An isoleucine sits on a loop of ThiS, a bacterial thiamine biosynthesis protein, offering a hydrophobic side chain in a site that also includes several arginines and a glycine-rich tail. Here an 81-residue minibinder is varied against that site, each mutant being made from the best design so far. All structures and binding effects are computed rather than measured, and the predictions may be mistaken.

Target sequence: MQIQLNGHTTTVETGSTVLDLLARLDLTGKRVAVEINRQIVPRSQHANHTVQENDVVEVVVAVGGG

Starting binder: PIIMEFEAYEVQILFDDGKGTAKAEIFDENGNLLKTFEDIEVDEVKKYTKPDGKNGKLTVVVTTSEPGEYYFAFLATRRPQ

In silico complex, binder last:
């Protein structure tokens, strides 16, 4: 199935989760946030959120401080 | 604190990691406080939508209740025009 990932048409396996996408991008455990169709997906839901055909997915870097 | 400025009609704030809780304050172009979100827990997302639904300047200030490293993510949504 196809999704839009950071503005690029990307083919992924049906049933892929947000966590699977991040692993494919070598971003597992990195300080990134994921939005799907203009809604932020909380980190705790990455493993449970299955992406759908034609989802618009953006991966962005979190802003740090301290 | 982290201070972010957007031209948008809606912003979302994720407290991605840190100690304690977070507070997010949203201001208009003149510095007037529009909204305060308090006691934001790690992994929580808060969303503020302008009542008129029109793009405008939004300044978002986030702070945490305890010292240490912290991370936030922001999403600003704007209407094309």
């Amino acid at each position: 199935m196809q999704i839009q990932l950071n503005g690029h048409t990307t083919t992924v396996e049906t049933g892929s989760t947000v966590l699977d996408l991040l692993a494919r991008l070598d971003l597992t455990g990195k300080r990134v946030a994921v939005e799907i169709n203009r809604q932020i997906v909380p980190r705790s839901q990455h493993a449970n959120h299955t992406v759908q055909e034609n989802d618009v997915v953006e991966v962005v870097v979190a802003v740090g401080g301290g | 604190p982290i201070i972010m400025e957007f031209e948008a009609y809606e912003v979302q704030i994720l407290f991605d990691d840190g100690k304690g809780t977070a507070k997010a304050e949203i201001f208009d172009e003149n510095g007037n406080l529009l909204k305060t979100f308090e006691d934001i827990e790690v992994d929580e997302v808060k969303k503020y939508t302008k009542p008129d639904g029109k793009n405008g300047k939004l300044t978002v200030v986030v702070t945490t209740s305890e010292p240490g490293e912290y991370y936030f993510a922001f999403l600003a949504t704007r209407r094309p025009q």

## V45F+Y71V

The binder's V45 rests against that isoleucine, target I40, while its Y71 lies against target R31, A62 and G64. What does V45F+Y71V do?

It brings a large predicted loss, and the model cannot place the binder reliably. Crowding at I40 or lost contact near the tail could each be responsible.

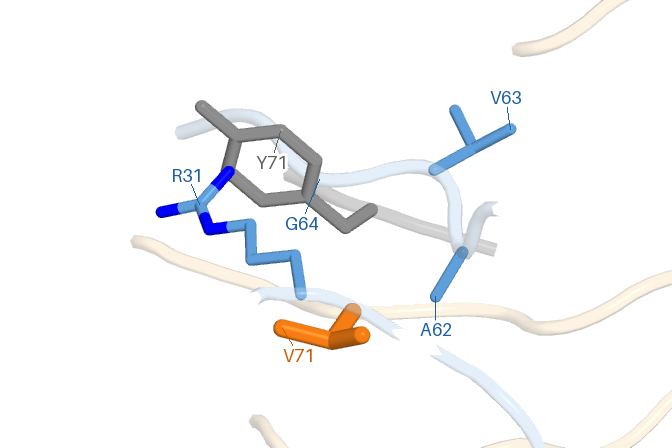
Y71V near target R31, A62, V63 and G64, with the old side chain gray, the new one orange and target residues blue. The close-ups each come from a single predicted structure, whose polar contacts are dashed; a bond that most other predictions lack is treated as absent in the text.

## A73M

Binder A73 only grazes target A33. How does the longer side chain of A73M fare?

The mutant is far less likely to bind, by the model. No dependable complex emerges, which suggests that there is too little room here for methionine.

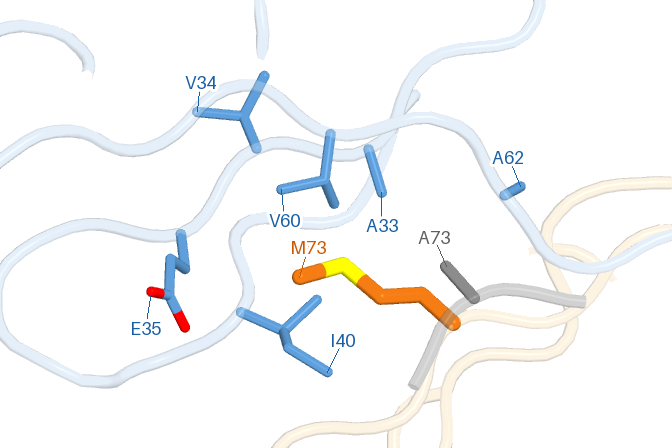
A73M beside target A33, E35, I40 and V60.

## I2Y+F72W

Binder I2 touches target V63, and binder F72 makes a backbone-to-backbone hydrogen bond with it. What happens with I2Y+F72W?

Predicted binding is weaker. Both interactions survive, and binder D16 gains contact with target A62, so the contacts do not explain the loss.

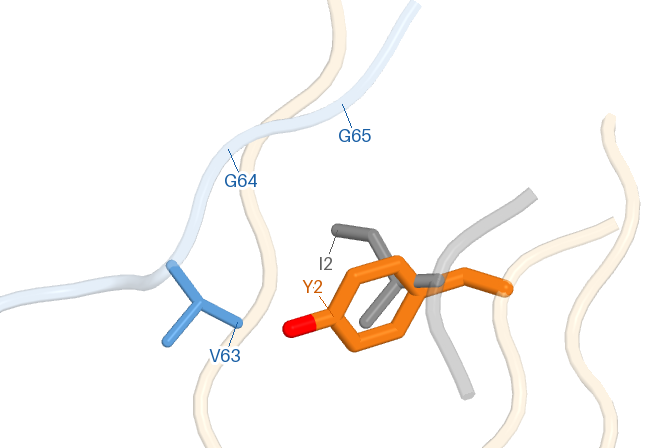
I2Y beside target V63, G64 and G65.

## V45L

What follows when V45L lengthens the binder's valine against target I40?

The substitution is predicted to be harmless, with no clear gain, and is not kept. Leucine still meets I40, apparently doing much the same hydrophobic job as valine.

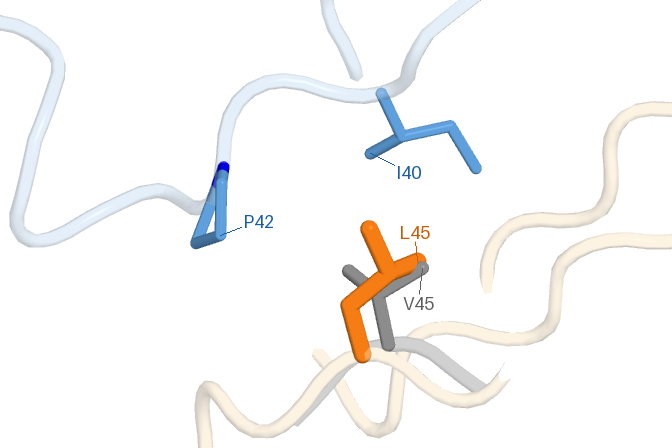
V45L near target I40 and P42.

## Q12M

Binder Q12 hydrogen-bonds to the backbone of target R38 and I40 and lies against Q39 and I40. What is the effect of Q12M?

It is expected to reduce affinity. Methionine touches target E35 instead, and it lacks the amide that bonded to the loop. Losing those bonds probably outweighs the new polar links elsewhere, including those from binder Y9 and E10 to target R38.

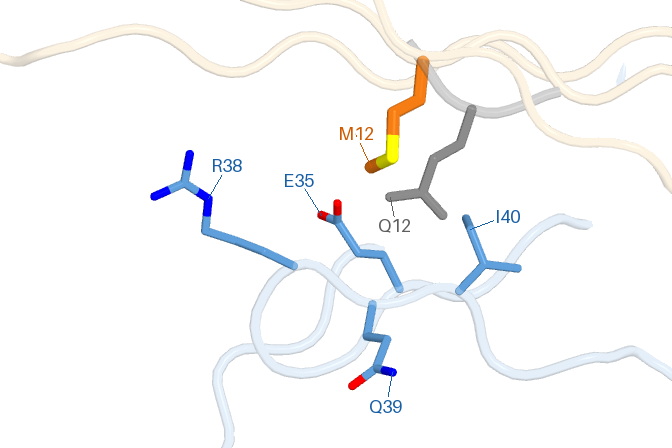
Q12M among target E35, R38, Q39 and I40.

## L14H

Binder L14 also leans on target I40. How does L14H, with its small polar ring, compare?

Predicted binding is about unchanged, and leucine stays. Histidine preserves the I40 contact, which may be enough to match leucine, while neighboring contacts come and go.

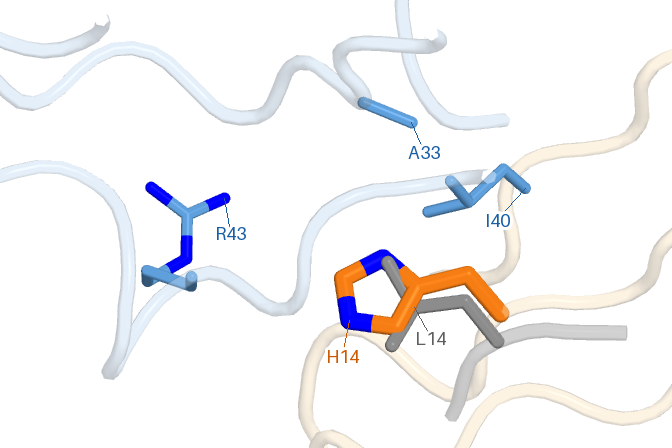
L14H near target A33, I40 and R43.

## I2V+D17E

Binder I2 contacts target V63, and binder D17 rests against target R31 in a salt bridge. What comes of I2V+D17E?

The result is a predicted loss. Valine scarcely reaches V63, and glutamate keeps the salt bridge without the close packing. Either loosening could contribute, and this mutant cannot separate them.

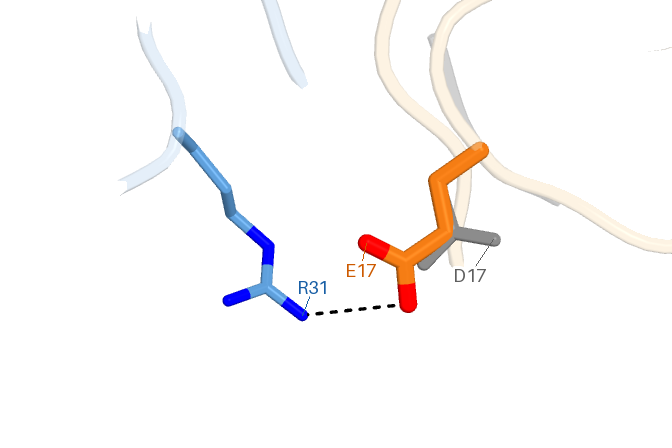
D17E beside target R31.

## L14Y

What if L14Y puts a tyrosine where the binder's leucine touches target I40?

This is a predicted gain, and the mutant becomes the best design so far. Tyrosine keeps I40, extends to target P42 and hydrogen-bonds to the backbone of target R43. Its ring probably covers more of the loop while its hydroxyl reaches a partner that neither leucine nor histidine engages. The gain comes despite some lost contacts at binder I2 and D43.

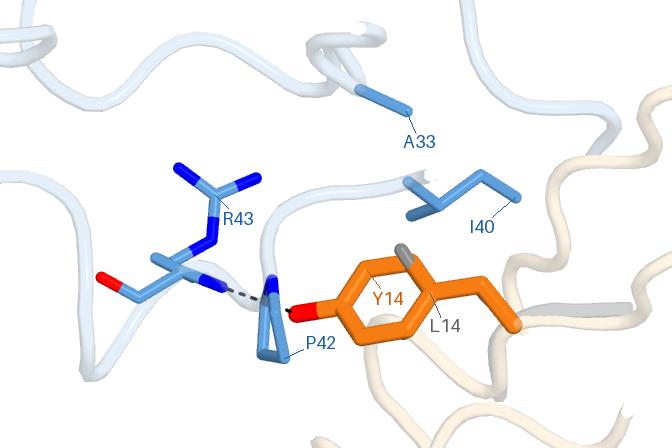
L14Y with target A33, I40, P42 and R43.

## Y14A+F74L

Binder Y14 now spans target I40, P42 and the R43 backbone, and binder F74 sits against target V63. How does Y14A+F74L fare?

Predicted binding is much weaker, with no trustworthy placement of the binder. Alanine has neither ring nor hydroxyl, and leucine offers less surface than phenylalanine, so the hold on both loop and tail may suffer.

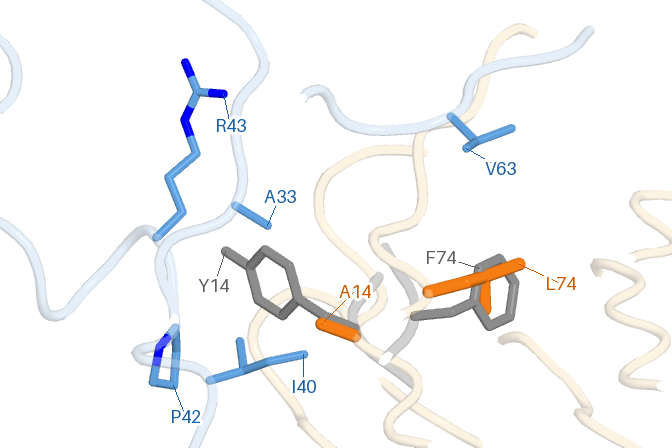
Y14A+F74L with target I40, P42, R43 and V63.

## Y71F+F72V

Binder Y71 touches target R31 and G64, next to the backbone bond between binder F72 and target V63. What does Y71F+F72V change?

The pair is predicted to be very harmful. Both positions keep their contacts, while binder I2 gains contact with the tail and binder D17 loses its packing against R31. These shifts do not readily explain so large a loss. The missing hydroxyl at 71 or the missing ring at 72 might matter to the binder's own structure.

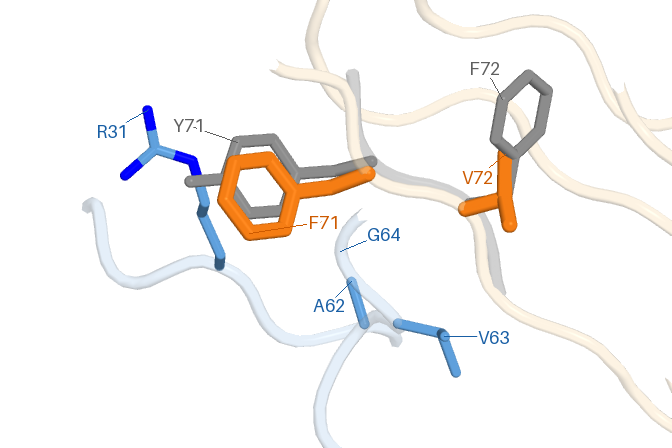
Y71F+F72V near target R31, A62, V63 and G64.

## Y14V+Y71F

With binder Y14 on target I40, P42 and R43, and binder Y71 on target R31 and G64, what follows from Y14V+Y71F?

A large predicted loss follows. Phenylalanine retains the contacts at 71, but valine reaches only I40, and binder Q12 loses hydrogen bonds to target R38 and Q39. A looser hold on the loop is plausible, though Y71F may share the blame.

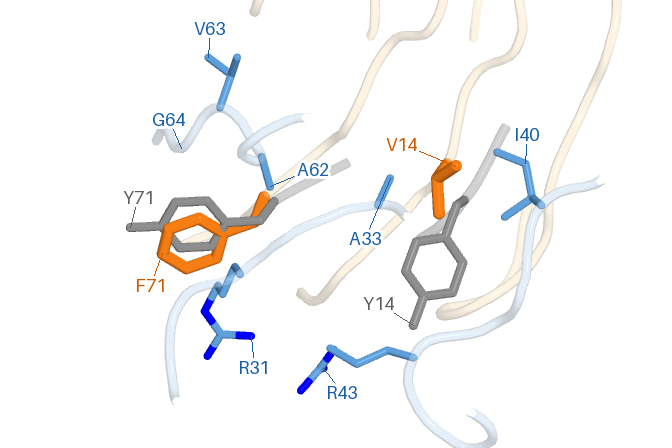
Y14V+Y71F with target R31, I40, R43 and G64.

## Y14V+D16E

Binder D16 forms a salt bridge with target R43, whose backbone bonds to binder Y14. What is the effect of Y14V+D16E?

The mutant is expected to lose much of its affinity, and the model finds no convincing bound arrangement. Glutamate conserves the charge, so the trouble may lie in its extra length, in the loss of tyrosine's reach, or in both.

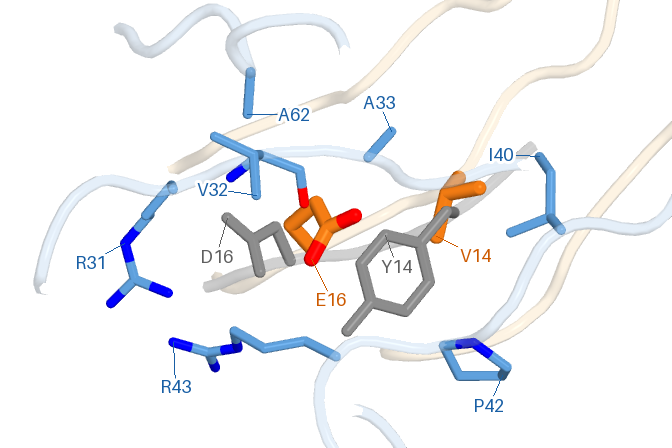
Y14V+D16E near target R31, I40, P42 and R43.

## Y71E+F72Y

What happens when Y71E+F72Y replaces the binder's ring against target R31 and G64, along with the residue backbone-bonded to target V63?

By the model, binding becomes far less likely, and the complex is too uncertain to read. Glutamate might seem a natural partner for R31, but it gives up the flat aromatic surface on which arginine often rests. That is one possible cause, and the added hydroxyl at 72 is another.

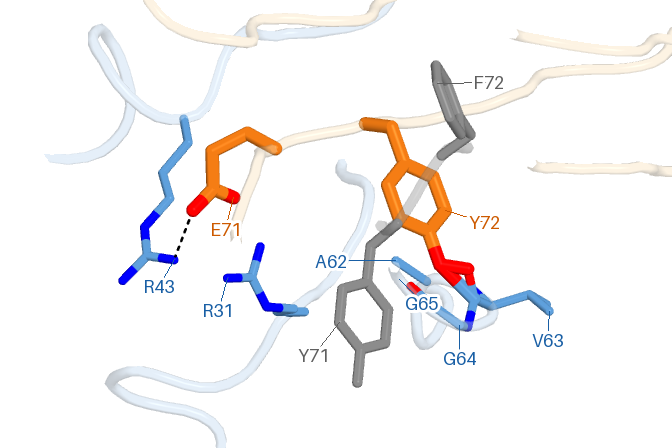
Y71E+F72Y with target R31, V63, G64 and G65.

## Y14V+L75F

Binder L75 lies against target E35, R38 and I40, while binder Y14 engages target I40, P42 and R43. How does Y14V+L75F do?

It gives a large predicted loss. Phenylalanine spreads over target A33, V34, E35, I40, E58 and V60, but valine hardly meets I40, and binder Q12 again loses bonds to target R38 and Q39. Broader contact at one position evidently guarantees little. Every mutant containing Y14V fares badly, which casts suspicion on it, although it is never tested alone.

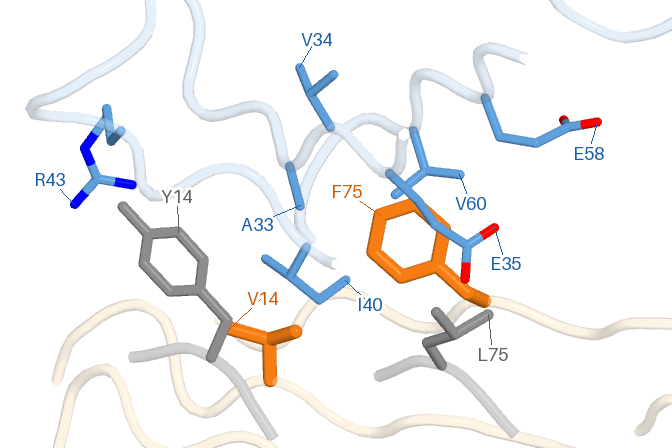
Y14V+L75F among target A33, E35, I40, E58 and V60.

## F74I

Binder F74 covers target V63. What does F74I, a smaller and branched hydrophobe, do there?

It is predicted to be harmful. Isoleucine makes no consistent contact with the target, and small gains elsewhere do not compensate. Reaching V63 seems to take the size or shape of the ring.

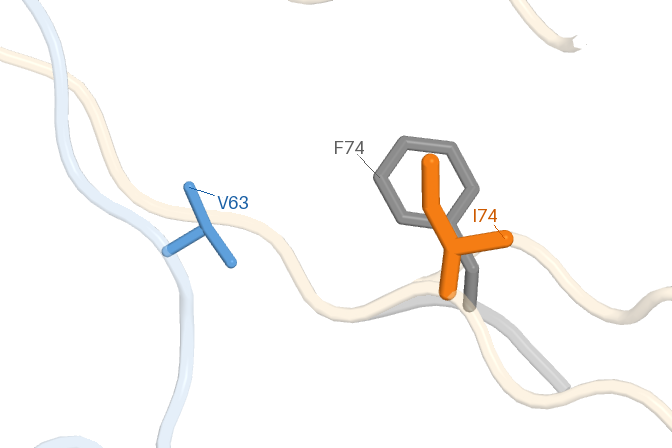
F74I beside target V63.

## Y70T+Y71W

Binder Y70 lies over target G65 and G66 and shares a backbone hydrogen bond with G65, while binder Y71 meets target R31 and G64. What comes of Y70T+Y71W?

Predicted binding weakens. Tryptophan adds contact with target A62 and V63, whereas threonine keeps only the backbone bond. Glycines leave their backbone open to a flat ring, so uncovering them may be costly, though tryptophan's bulk could also be at fault.

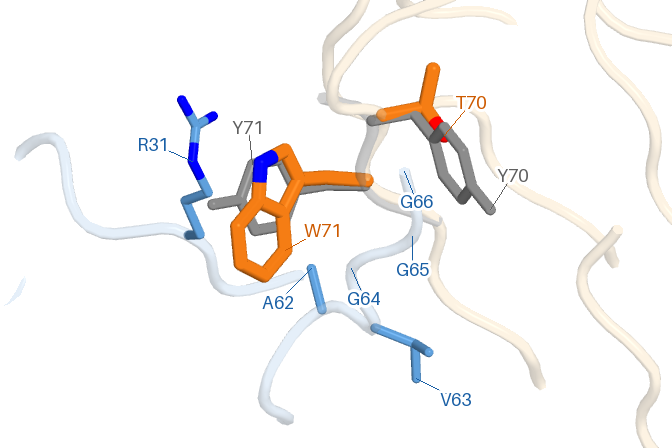
Y70T+Y71W along target R31 and A62 through G66.

## D17E

Binder D17 both touches target R31 and pairs with its charge. What does D17E do alone?

Predicted affinity stays about level, and the substitution is set aside. Glutamate holds the salt bridge without the close packing, so charge appears to matter more than length. This points toward I2V as the cause of the I2V+D17E loss, although that mutant still had L14.

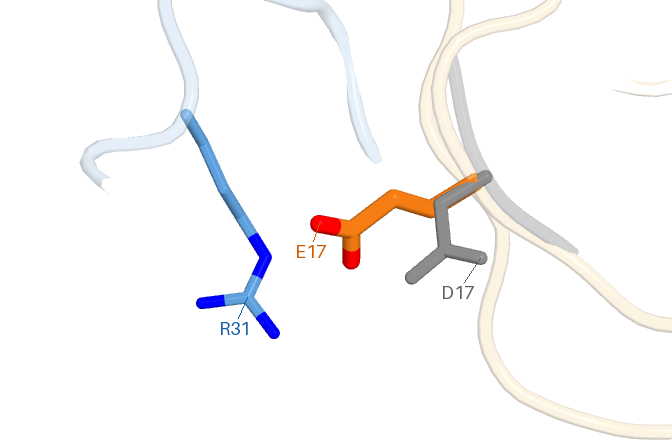
D17E next to target R31.

## D16L

What happens when D16L removes the binder's charge from its salt bridge with target R43?

The substitution is expected to enhance affinity, and it joins L14Y in the best design so far. Leucine settles against target R31, V32 and A33, and binder Y14 also gains contact with A33. Burying nonpolar surface here is probably worth more than the salt bridge, whose charges must give up water to pair.

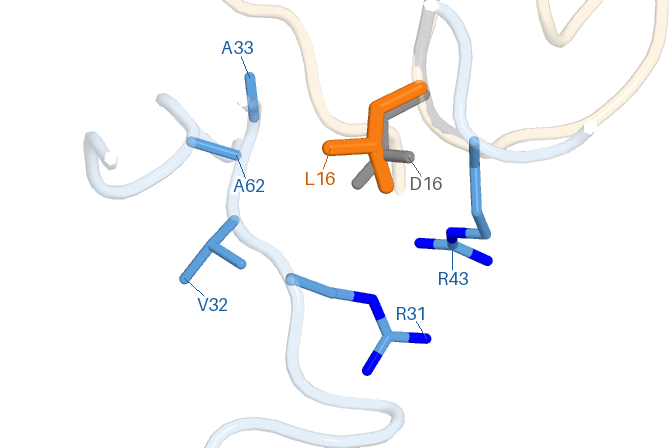
D16L among target R31, V32, A33 and R43.

## D17E+G56S

Binder D17 still forms its salt bridge with target R31, while binder G56 has no lasting contact with the target. How does D17E+G56S fare?

Predicted binding is stronger, and both substitutions are kept. The salt bridge persists, serine makes no stable target contact, and binder Y14 and L16 lose touch with target A33, so the contacts do not explain the gain. Serine may steady its strand better than flexible glycine, or glutamate may fit better now that L16 is its neighbor.

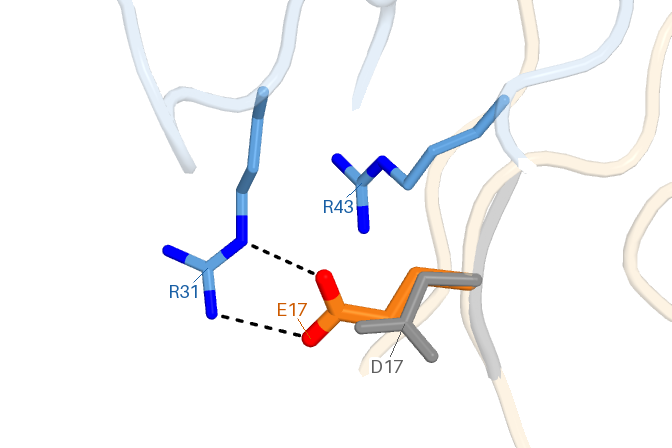
D17E near target R31 and R43.

## What this target wants

The best design overall carries L14Y+D16L+D17E+G56S. Its predicted binding is much stronger than that of the starting binder, and its interface is modelled with confidence.

Final binder: PIIMEFEAYEVQIYFLEGKGTAKAEIFDENGNLLKTFEDIEVDEVKKYTKPDGKNSKLTVVVTTSEPGEYYFAFLATRRPQ

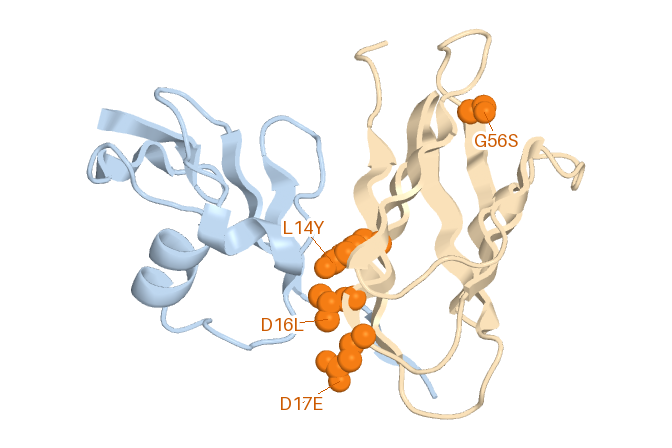
The whole final complex, with the target pale blue, the binder pale orange and the side chains that differ from the start as orange spheres.

Along the target's R38 to S44 stretch, the predictions favor hydrophobic cover combined with hydrogen bonds to the backbone. Tyrosine at binder position 14 supplies both, and glutamine at 12 bonds to the loop. Binder V45 and L75 flank target I40, with leucine tolerated at 45, while binder D43, never varied, bonds to target R43 and S44. Near target R31 and V32, the model prefers leucine to aspartate at binder position 16, and either acidic residue at 17 maintains the salt bridge.

Along the target's tail, the favored design makes backbone hydrogen bonds through binder positions 70 and 72, retains the aromatic Y70, Y71, F72 and F74, and keeps I2 beside target V63. Of these, only F74 is tested alone.

The predictions argue against methionine at binder positions 12 or 73 and isoleucine at 74. With less certainty, because the substitutions come in pairs, they also argue against small side chains at 14 and against replacing the rings at 70 to 72.